Client: The target is an SH3b domain-containing protein from Pseudomonadota, with this sequence: MKRLATALMLLGASQSSLAFDFVSVAEPAILYDANSLKAKKLFVATRYLPLEEVVDLANWVKVRDSSGKLYWIEKRNLSNKRYVMVTVPLAVVRSDPTENSQVVFKAAQQLGLEWLANTGTGWIKVRHADGSVGYLKSTDVWGD

The starting binder is this nanobody: EVQLVESGGGLVQAGGSLRLSCVASGIDFDDSMMAWYRQPPGNERDWVATIFDEQTFYADSVKGRFTVSRDNAKNTLYLQMNSLEPEDTATYYCWDKFNDIWGQGTLVTVSS

Here is the predicted structure of the unmutated complex.
Amino acid sequence: MKRLATALMLLGASQSSLAFDFVSVAEPAILYDANSLKAKKLFVATRYLPLEEVVDLANWVKVRDSSGKLYWIEKRNLSNKRYVMVTVPLAVVRSDPTENSQVVFKAAQQLGLEWLANTGTGWIKVRHADGSVGYLKSTDVWGD
Amino acid sequence: EVQLVESGGGLVQAGGSLRLSCVASGIDFDDSMMAWYRQPPGNERDWVATIFDEQTFYADSVKGRFTVSRDNAKNTLYLQMNSLEPEDTATYYCWDKFNDIWGQGTLVTVSS
Repeated sequence: MKRLATALMLLGASQSSLAFDFVSVAEPAILYDANSLKAKKLFVATRYLPLEEVVDLANWVKVRDSSGKLYWIEKRNLSNKRYVMVTVPLAVVRSDPTENSQVVFKAAQQLGLEWLANTGTGWIKVRHADGSVGYLKSTDVWGD
Repeated sequence: EVQLVESGGGLVQAGGSLRLSCVASGIDFDDSMMAWYRQPPGNERDWVATIFDEQTFYADSVKGRFTVSRDNAKNTLYLQMNSLEPEDTATYYCWDKFNDIWGQGTLVTVSS
């Protein structure tokens, strides 16, 4: 019998998830209705706003916001440093990814939190701008 | 031909105020998206404030203390800095986002 030890390739994380997932706004930037500086300027996106990457071109990215609306933004204004935005009136951030762990802090709606990890259990690990770290439910945010 | 020139920096005591100016030439200033950035000693440039049309945006660290404004007749961008803290010590730069042009910077030092 020939040994066909097909190495289980560990490439899944590097090829698919980063190219077409979430990005964040690095600094205030214009959202356009087309991929041109002469296109209609629709809105100003604030720093840390999470956006879903839909189309990736050389200098432009087509993005989707939390309401499902589509825009064009210059690629230079985006960062791969991930943020999430709180979508519930008050999200509870806890010391462990369980309902019975201690509260670290509470986060109001529209607060941006740095995304650190998805636990795979319905909880994500985040960092507040003050340096506090904790876990909250992925259903309480946009951008996971 | 496009030029941004900052002025108004200096030494000020904590709790004091300064107004920075950035005079623009060679751009369509009325339709510009203008920003202030600062670079603390030994650190990277950090965003401070942005103005586009009537909309203003501020970093959390300066909100309520700093006000960005502009005078289109003078092609001048302003940063009013109140209640200054030692942590506000930095070189302050204006930026024309659409033309990607930076000024030379003006140093602000806040003493305790």

Where do they meet?

Consultant: The site centres on target residues E27, P28, A29 and I30, where a loop runs into a strand. Around them lie K41, V44, T46, R47 and the helical residues R76 and N77. Numbering is sequential along each chain, rather than by an antibody scheme. All structures and binding effects here are computed, so however plausible, they are unmeasured.

Client: What does the nanobody bring to that site?

Consultant: M33 in CDR1 and T50, F52 and F57 in CDR2 lie against the surface formed by target P28 to I30, K41, V44 and T46. CDR3 supplies W95, K97, F98 and D100, with K97 forming a salt bridge to target E27 and D100 another to target R76. In the framework, Y37 hydrogen-bonds to target E27, D46 pairs with target R47, and W47 rests on target P28 and R47.

Client: What does F98E do in CDR3?

Consultant: It is predicted to be very harmful. Binder F98 rests against target I30 and K41, whereas the glutamate variant has no reliable docking arrangement. A negative charge might seem a good partner for K41, but much of a lysine is hydrocarbon, and the ring probably suits that stalk and the neighbouring isoleucine better.

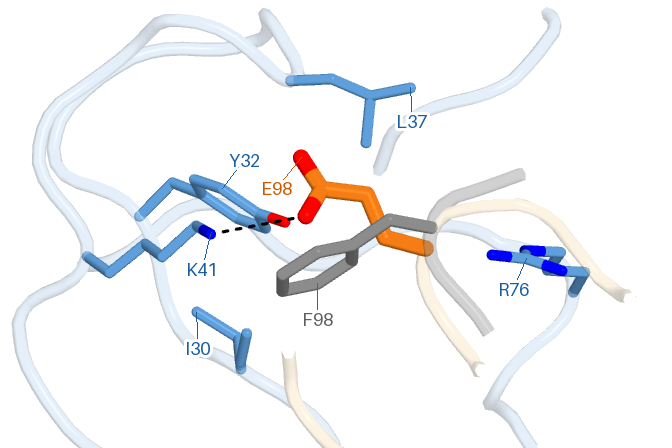
F98E beside target I30, Y32, L37, K41 and R76, with the old side chain gray, the new one orange and target residues blue. In every panel, a dashed line is a polar contact in that particular model; the text goes by what most predictions agree on, which may be fewer bonds.

Client: And F98Y, at the same position?

Consultant: This also comes out far behind in the prediction. Tyrosine keeps the ring that meets target I30 and K41 and adds only a hydroxyl, yet the binder cannot be placed with confidence. The hydroxyl may lack room or a partner, though there are no dependable new contacts to confirm that.

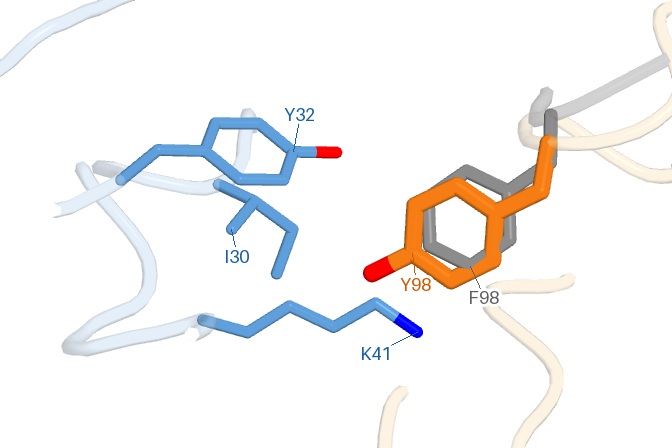
F98Y with target I30, Y32 and K41.

Client: What about the neighbouring substitution, K97Y?

Consultant: K97Y is predicted to be helpful and becomes the best design so far. Besides its salt bridge to target E27, the lysine touches A29 and hydrogen-bonds to N77 and the P28 backbone, while its own backbone bonds to R76. Tyrosine gives up the salt bridge, keeps A29 and N77, and both leans on I30 and hydrogen-bonds to its backbone. Binder Y37 trades its hydrogen bond to E27 for simple packing, and W47 replaces W95 against that residue. A ring with a polar tip apparently serves this spot better than a charge.

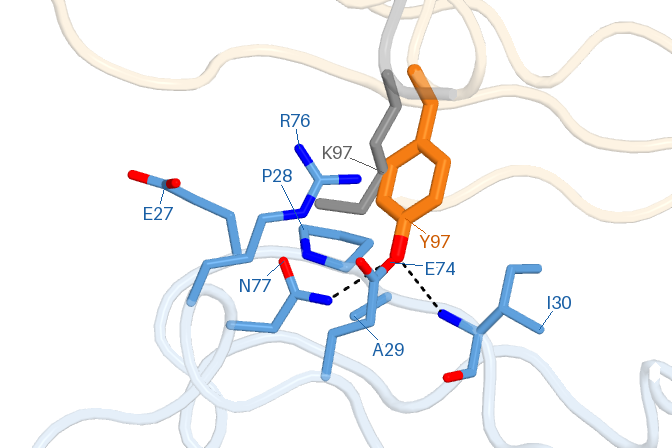
K97Y among target E27, P28, A29, I30, E74, R76 and N77.

Client: With Y97 carried forward, how does M33N fare in CDR1?

Consultant: It comes out behind in the prediction. Binder M33 lies on target P28 and I30. With asparagine the nanobody docks differently, and the new residue meets target F43 and T46 and hydrogen-bonds to the V44 backbone. The nonpolar methionine may help hold the original arrangement.

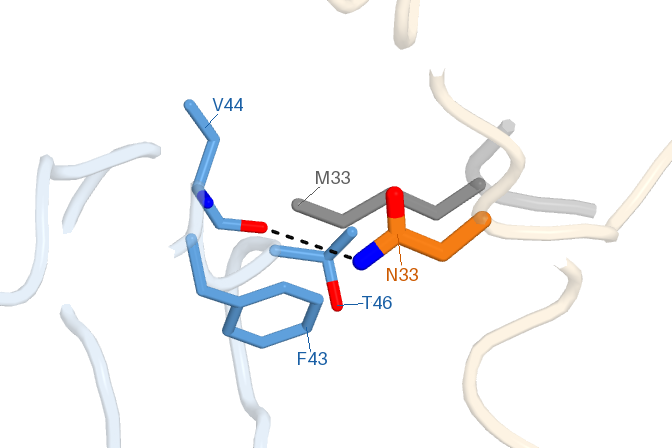
M33N near target F43, V44 and T46, with the old binder laid onto the new pose.

Client: What happens with F57A in CDR2?

Consultant: The substitution is predicted to be strongly harmful. Binder F57 spans target P28, V44 and T46, while alanine only grazes T46. Binder Y97 also loses its hold on target I30, and new contacts from M33, Y37 and F52 do not compensate. The ring probably both covers a largely nonpolar patch and steadies the rest of the interface.

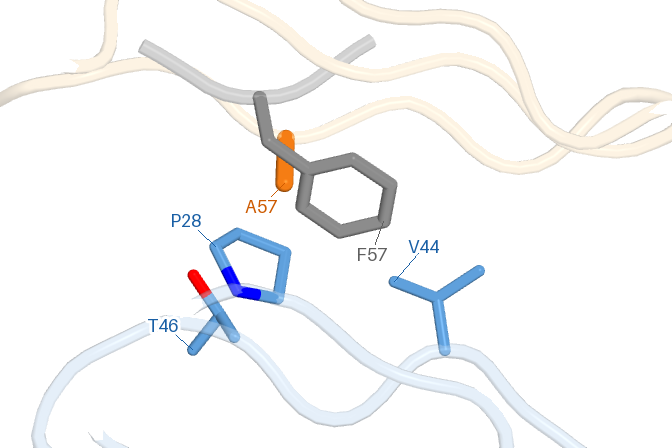
F57A with target P28, V44 and T46.

Client: How does Y97W compare?

Consultant: It falls far behind in the prediction. Tyrosine fits against target A29 and I30 and hydrogen-bonds to the I30 backbone and N77, but tryptophan yields no trustworthy complex. Its double ring may be too bulky, and it has no hydroxyl, so being aromatic seems insufficient here.

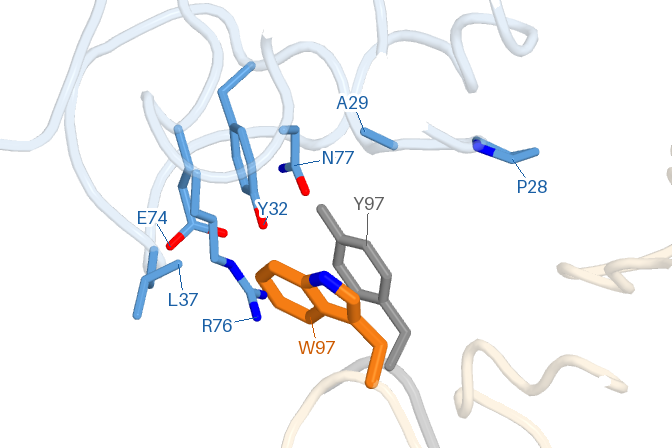
Y97W laid onto the earlier design's pose, with target P28, A29, Y32, L37, E74, R76 and N77.

Client: And F57W?

Consultant: That is predicted to be harmless, with no clear gain, so the best design so far keeps F57. Tryptophan still covers target P28 and V44, although it loses T46. Taken with the alanine result, this suggests that the position needs a broad side chain but allows some freedom in its shape.

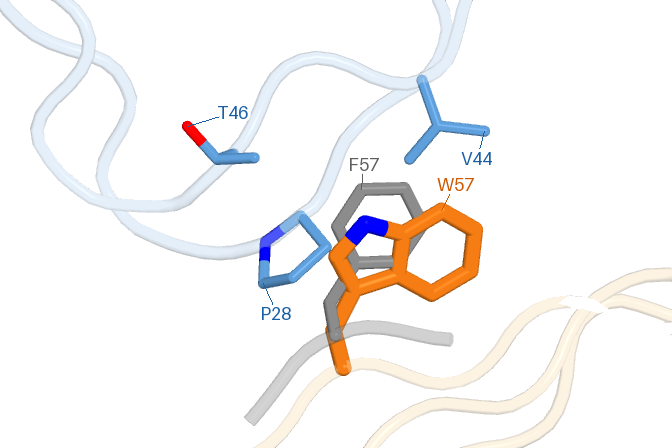
F57W with target P28, V44 and T46.

Client: What does M33Q give?

Consultant: A variant that comes out well behind in the prediction, with no convincing placement on the target. Glutamine is close to methionine in length, but it would bring a polar amide to target P28 and I30. Their hydrocarbon side chains offer no hydrogen bonds, so matching the reach is probably not enough.

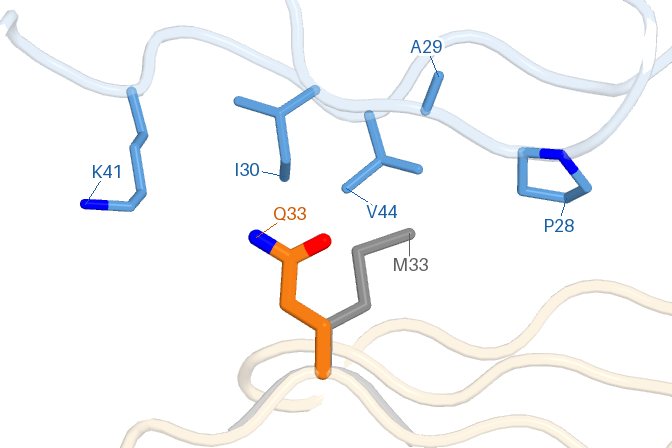
M33Q laid onto the earlier design's pose, with target P28, A29, I30, K41 and V44.

Client: What about F52Y in CDR2?

Consultant: It comes out ahead in the prediction, so the best design so far now carries K97Y/F52Y. Both rings rest on target I30 and V44, and no new hydrogen bond appears, which leaves the gain unexplained by the contacts. The same added hydroxyl is predicted to be very harmful at binder position 98, so surroundings evidently matter.

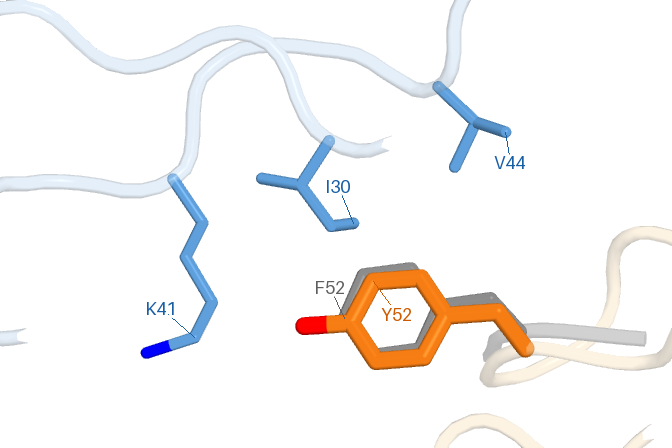
F52Y with target I30, K41 and V44.

Client: On that design, what does Y97Q do?

Consultant: It is predicted to be harmful. Binder Y97 here touches target A29, I30 and N77, hydrogen-bonds to N77 and the I30 backbone, and bonds through its own backbone to R76. Glutamine keeps only that last link and adds one to the P28 backbone. Binder Y37 regains its hydrogen bond to target E27 and D100 leans on R76, but these apparently cannot replace what the tyrosine provides.

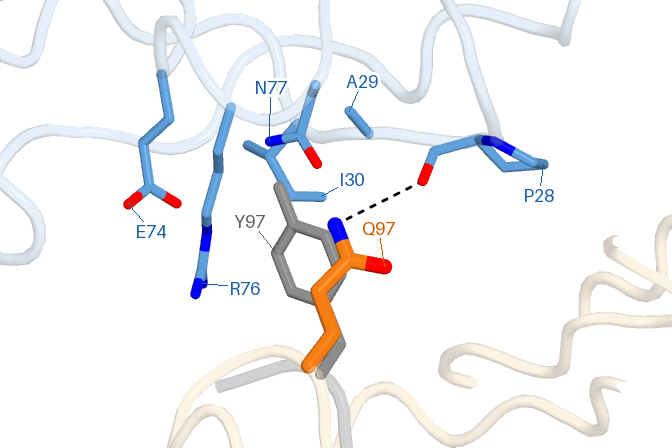
Y97Q among target P28, A29, I30, E74, R76 and N77.

Client: How does F98L turn out?

Consultant: Far behind in the prediction. Leucine keeps phenylalanine's contact with target K41 but loses I30. Binder Y52 also slips off I30, while M33 picks up target V44. Leucine is nonpolar too, so the position seems to need the reach and flat shape of phenylalanine as well.

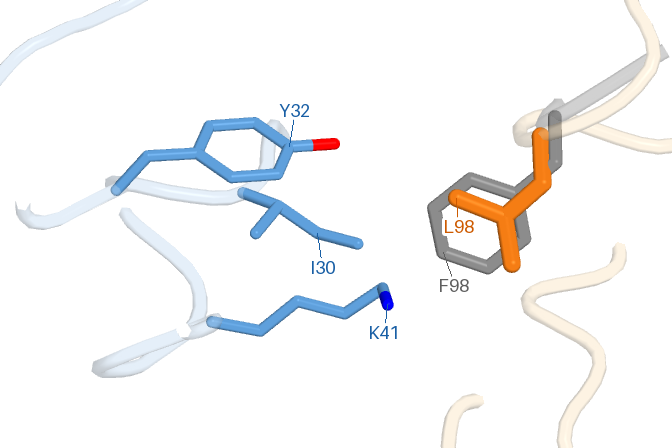
F98L with target I30, Y32 and K41.

Client: And Y97N?

Consultant: Asparagine is predicted to be harmful. Of the tyrosine's contacts, only the bond from its backbone to target R76 survives, and that needs no particular side chain. Binder M33 gains target A29, Y37 bonds to E27, and D100 settles against R76. Even so, the short amide seems unable to bridge I30 and N77.

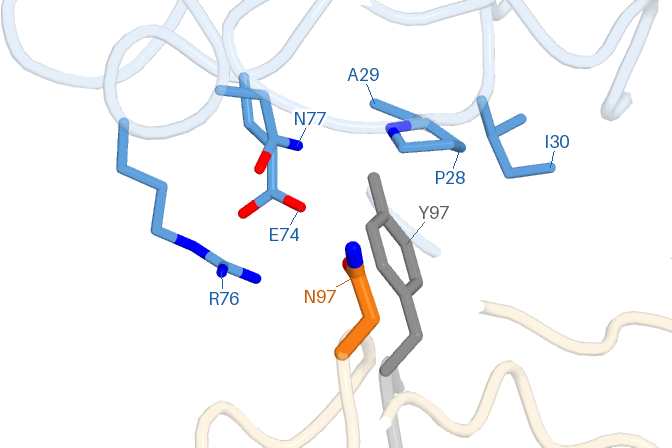
Y97N among target P28, A29, I30, E74, R76 and N77.

Client: What is the result for M33V?

Consultant: It is predicted to be very harmful, and no dependable binding arrangement emerges. Valine is nonpolar but short and branched, and may not reach target P28 and I30 as methionine does. Together with the two amides, this suggests that length and nonpolar character both count.

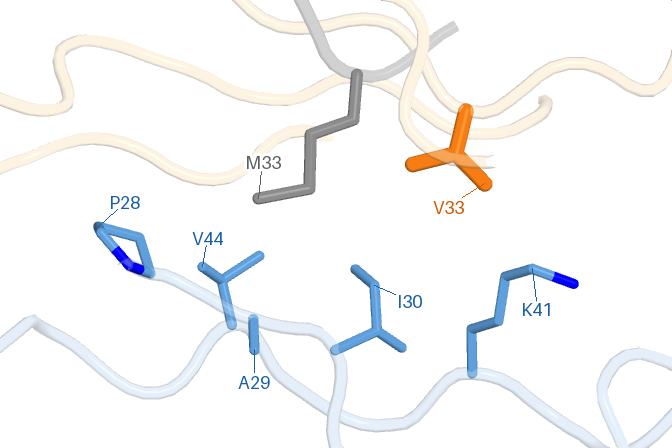
M33V with target P28, A29, I30, K41 and V44.

Client: What about D100Y in CDR3?

Consultant: The variant comes out a long way behind in the prediction and cannot be docked with confidence. Binder D100 only brushes target R76 in the best design so far, so its contacts do not explain a loss this large. Its charge near the arginine, or an effect on the shape of CDR3, might matter.

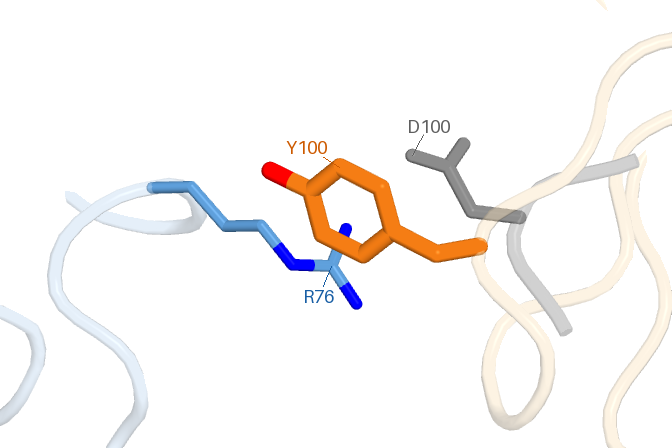
D100Y beside target R76.

Client: How does Y52R do?

Consultant: It is predicted to be strongly harmful. Tyrosine covers target I30 and V44, whereas arginine leaves the complex without a reliable arrangement. A positive charge is probably a poor match for those nonpolar residues, especially with target K41 nearby.

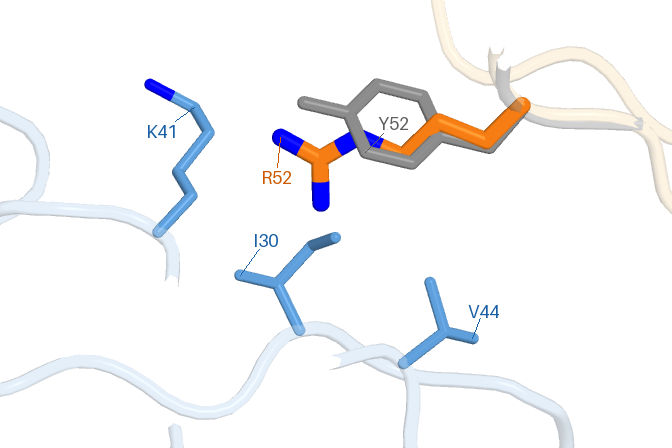
Y52R laid onto the earlier design's pose, with target I30, K41 and V44.

Client: And Y97R?

Consultant: It lands far behind in the prediction. Arginine keeps a hydrogen bond to target N77 but loses the tyrosine's packing and its bond to the I30 backbone, although binder Y37 again bonds to target E27. Unlike the original lysine, it forms no salt bridge with E27, and its charge sits close to target R76, where repulsion is likely.

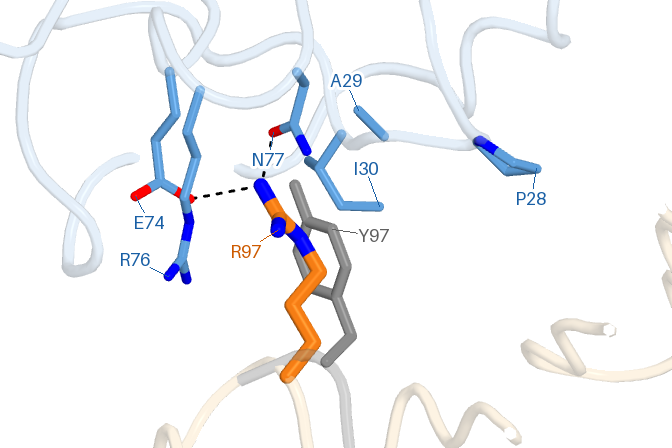
Y97R among target P28, A29, I30, E74, R76 and N77.

Client: Which design is best overall?

Consultant: The one carrying K97Y/F52Y, which comes out far ahead of the start in the prediction, with a modelled interface of moderate confidence. Its sequence is: EVQLVESGGGLVQAGGSLRLSCVASGIDFDDSMMAWYRQPPGNERDWVATIYDEQTFYADSVKGRFTVSRDNAKNTLYLQMNSLEPEDTATYYCWDYFNDIWGQGTLVTVSS

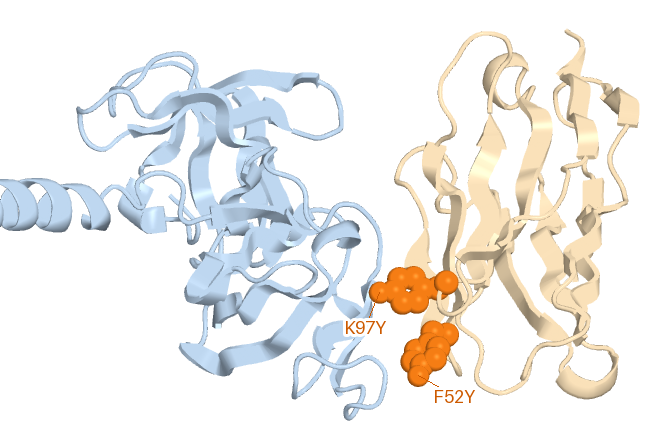
The whole final complex, with the target pale blue, the binder pale orange and the side chains that differ from the start as orange spheres.

Client: So what does this target want from a binder?

Consultant: The predictions favor broad, mostly nonpolar coverage of target P28, A29, I30 and V44. On the binder, that means a long, flexible methionine at 33, tyrosine at 52, a large ring such as phenylalanine or tryptophan at 57, and phenylalanine at 98. Position 97 does best with tyrosine, which combines packing with hydrogen bonds to target N77 and the I30 backbone. Binder D46, W47 and T50 keep their contacts with target R47 and P28, though no variant tests them.

The predictions argue against amides at 33 or 97, smaller side chains at 33, 57 or 98, and added bulk at 97 or 98. They also disfavor glutamate at 98, arginine at 52 or 97, and tyrosine in place of D100. A salt bridge to target E27 appears dispensable when a well-fitting ring against I30 takes its place.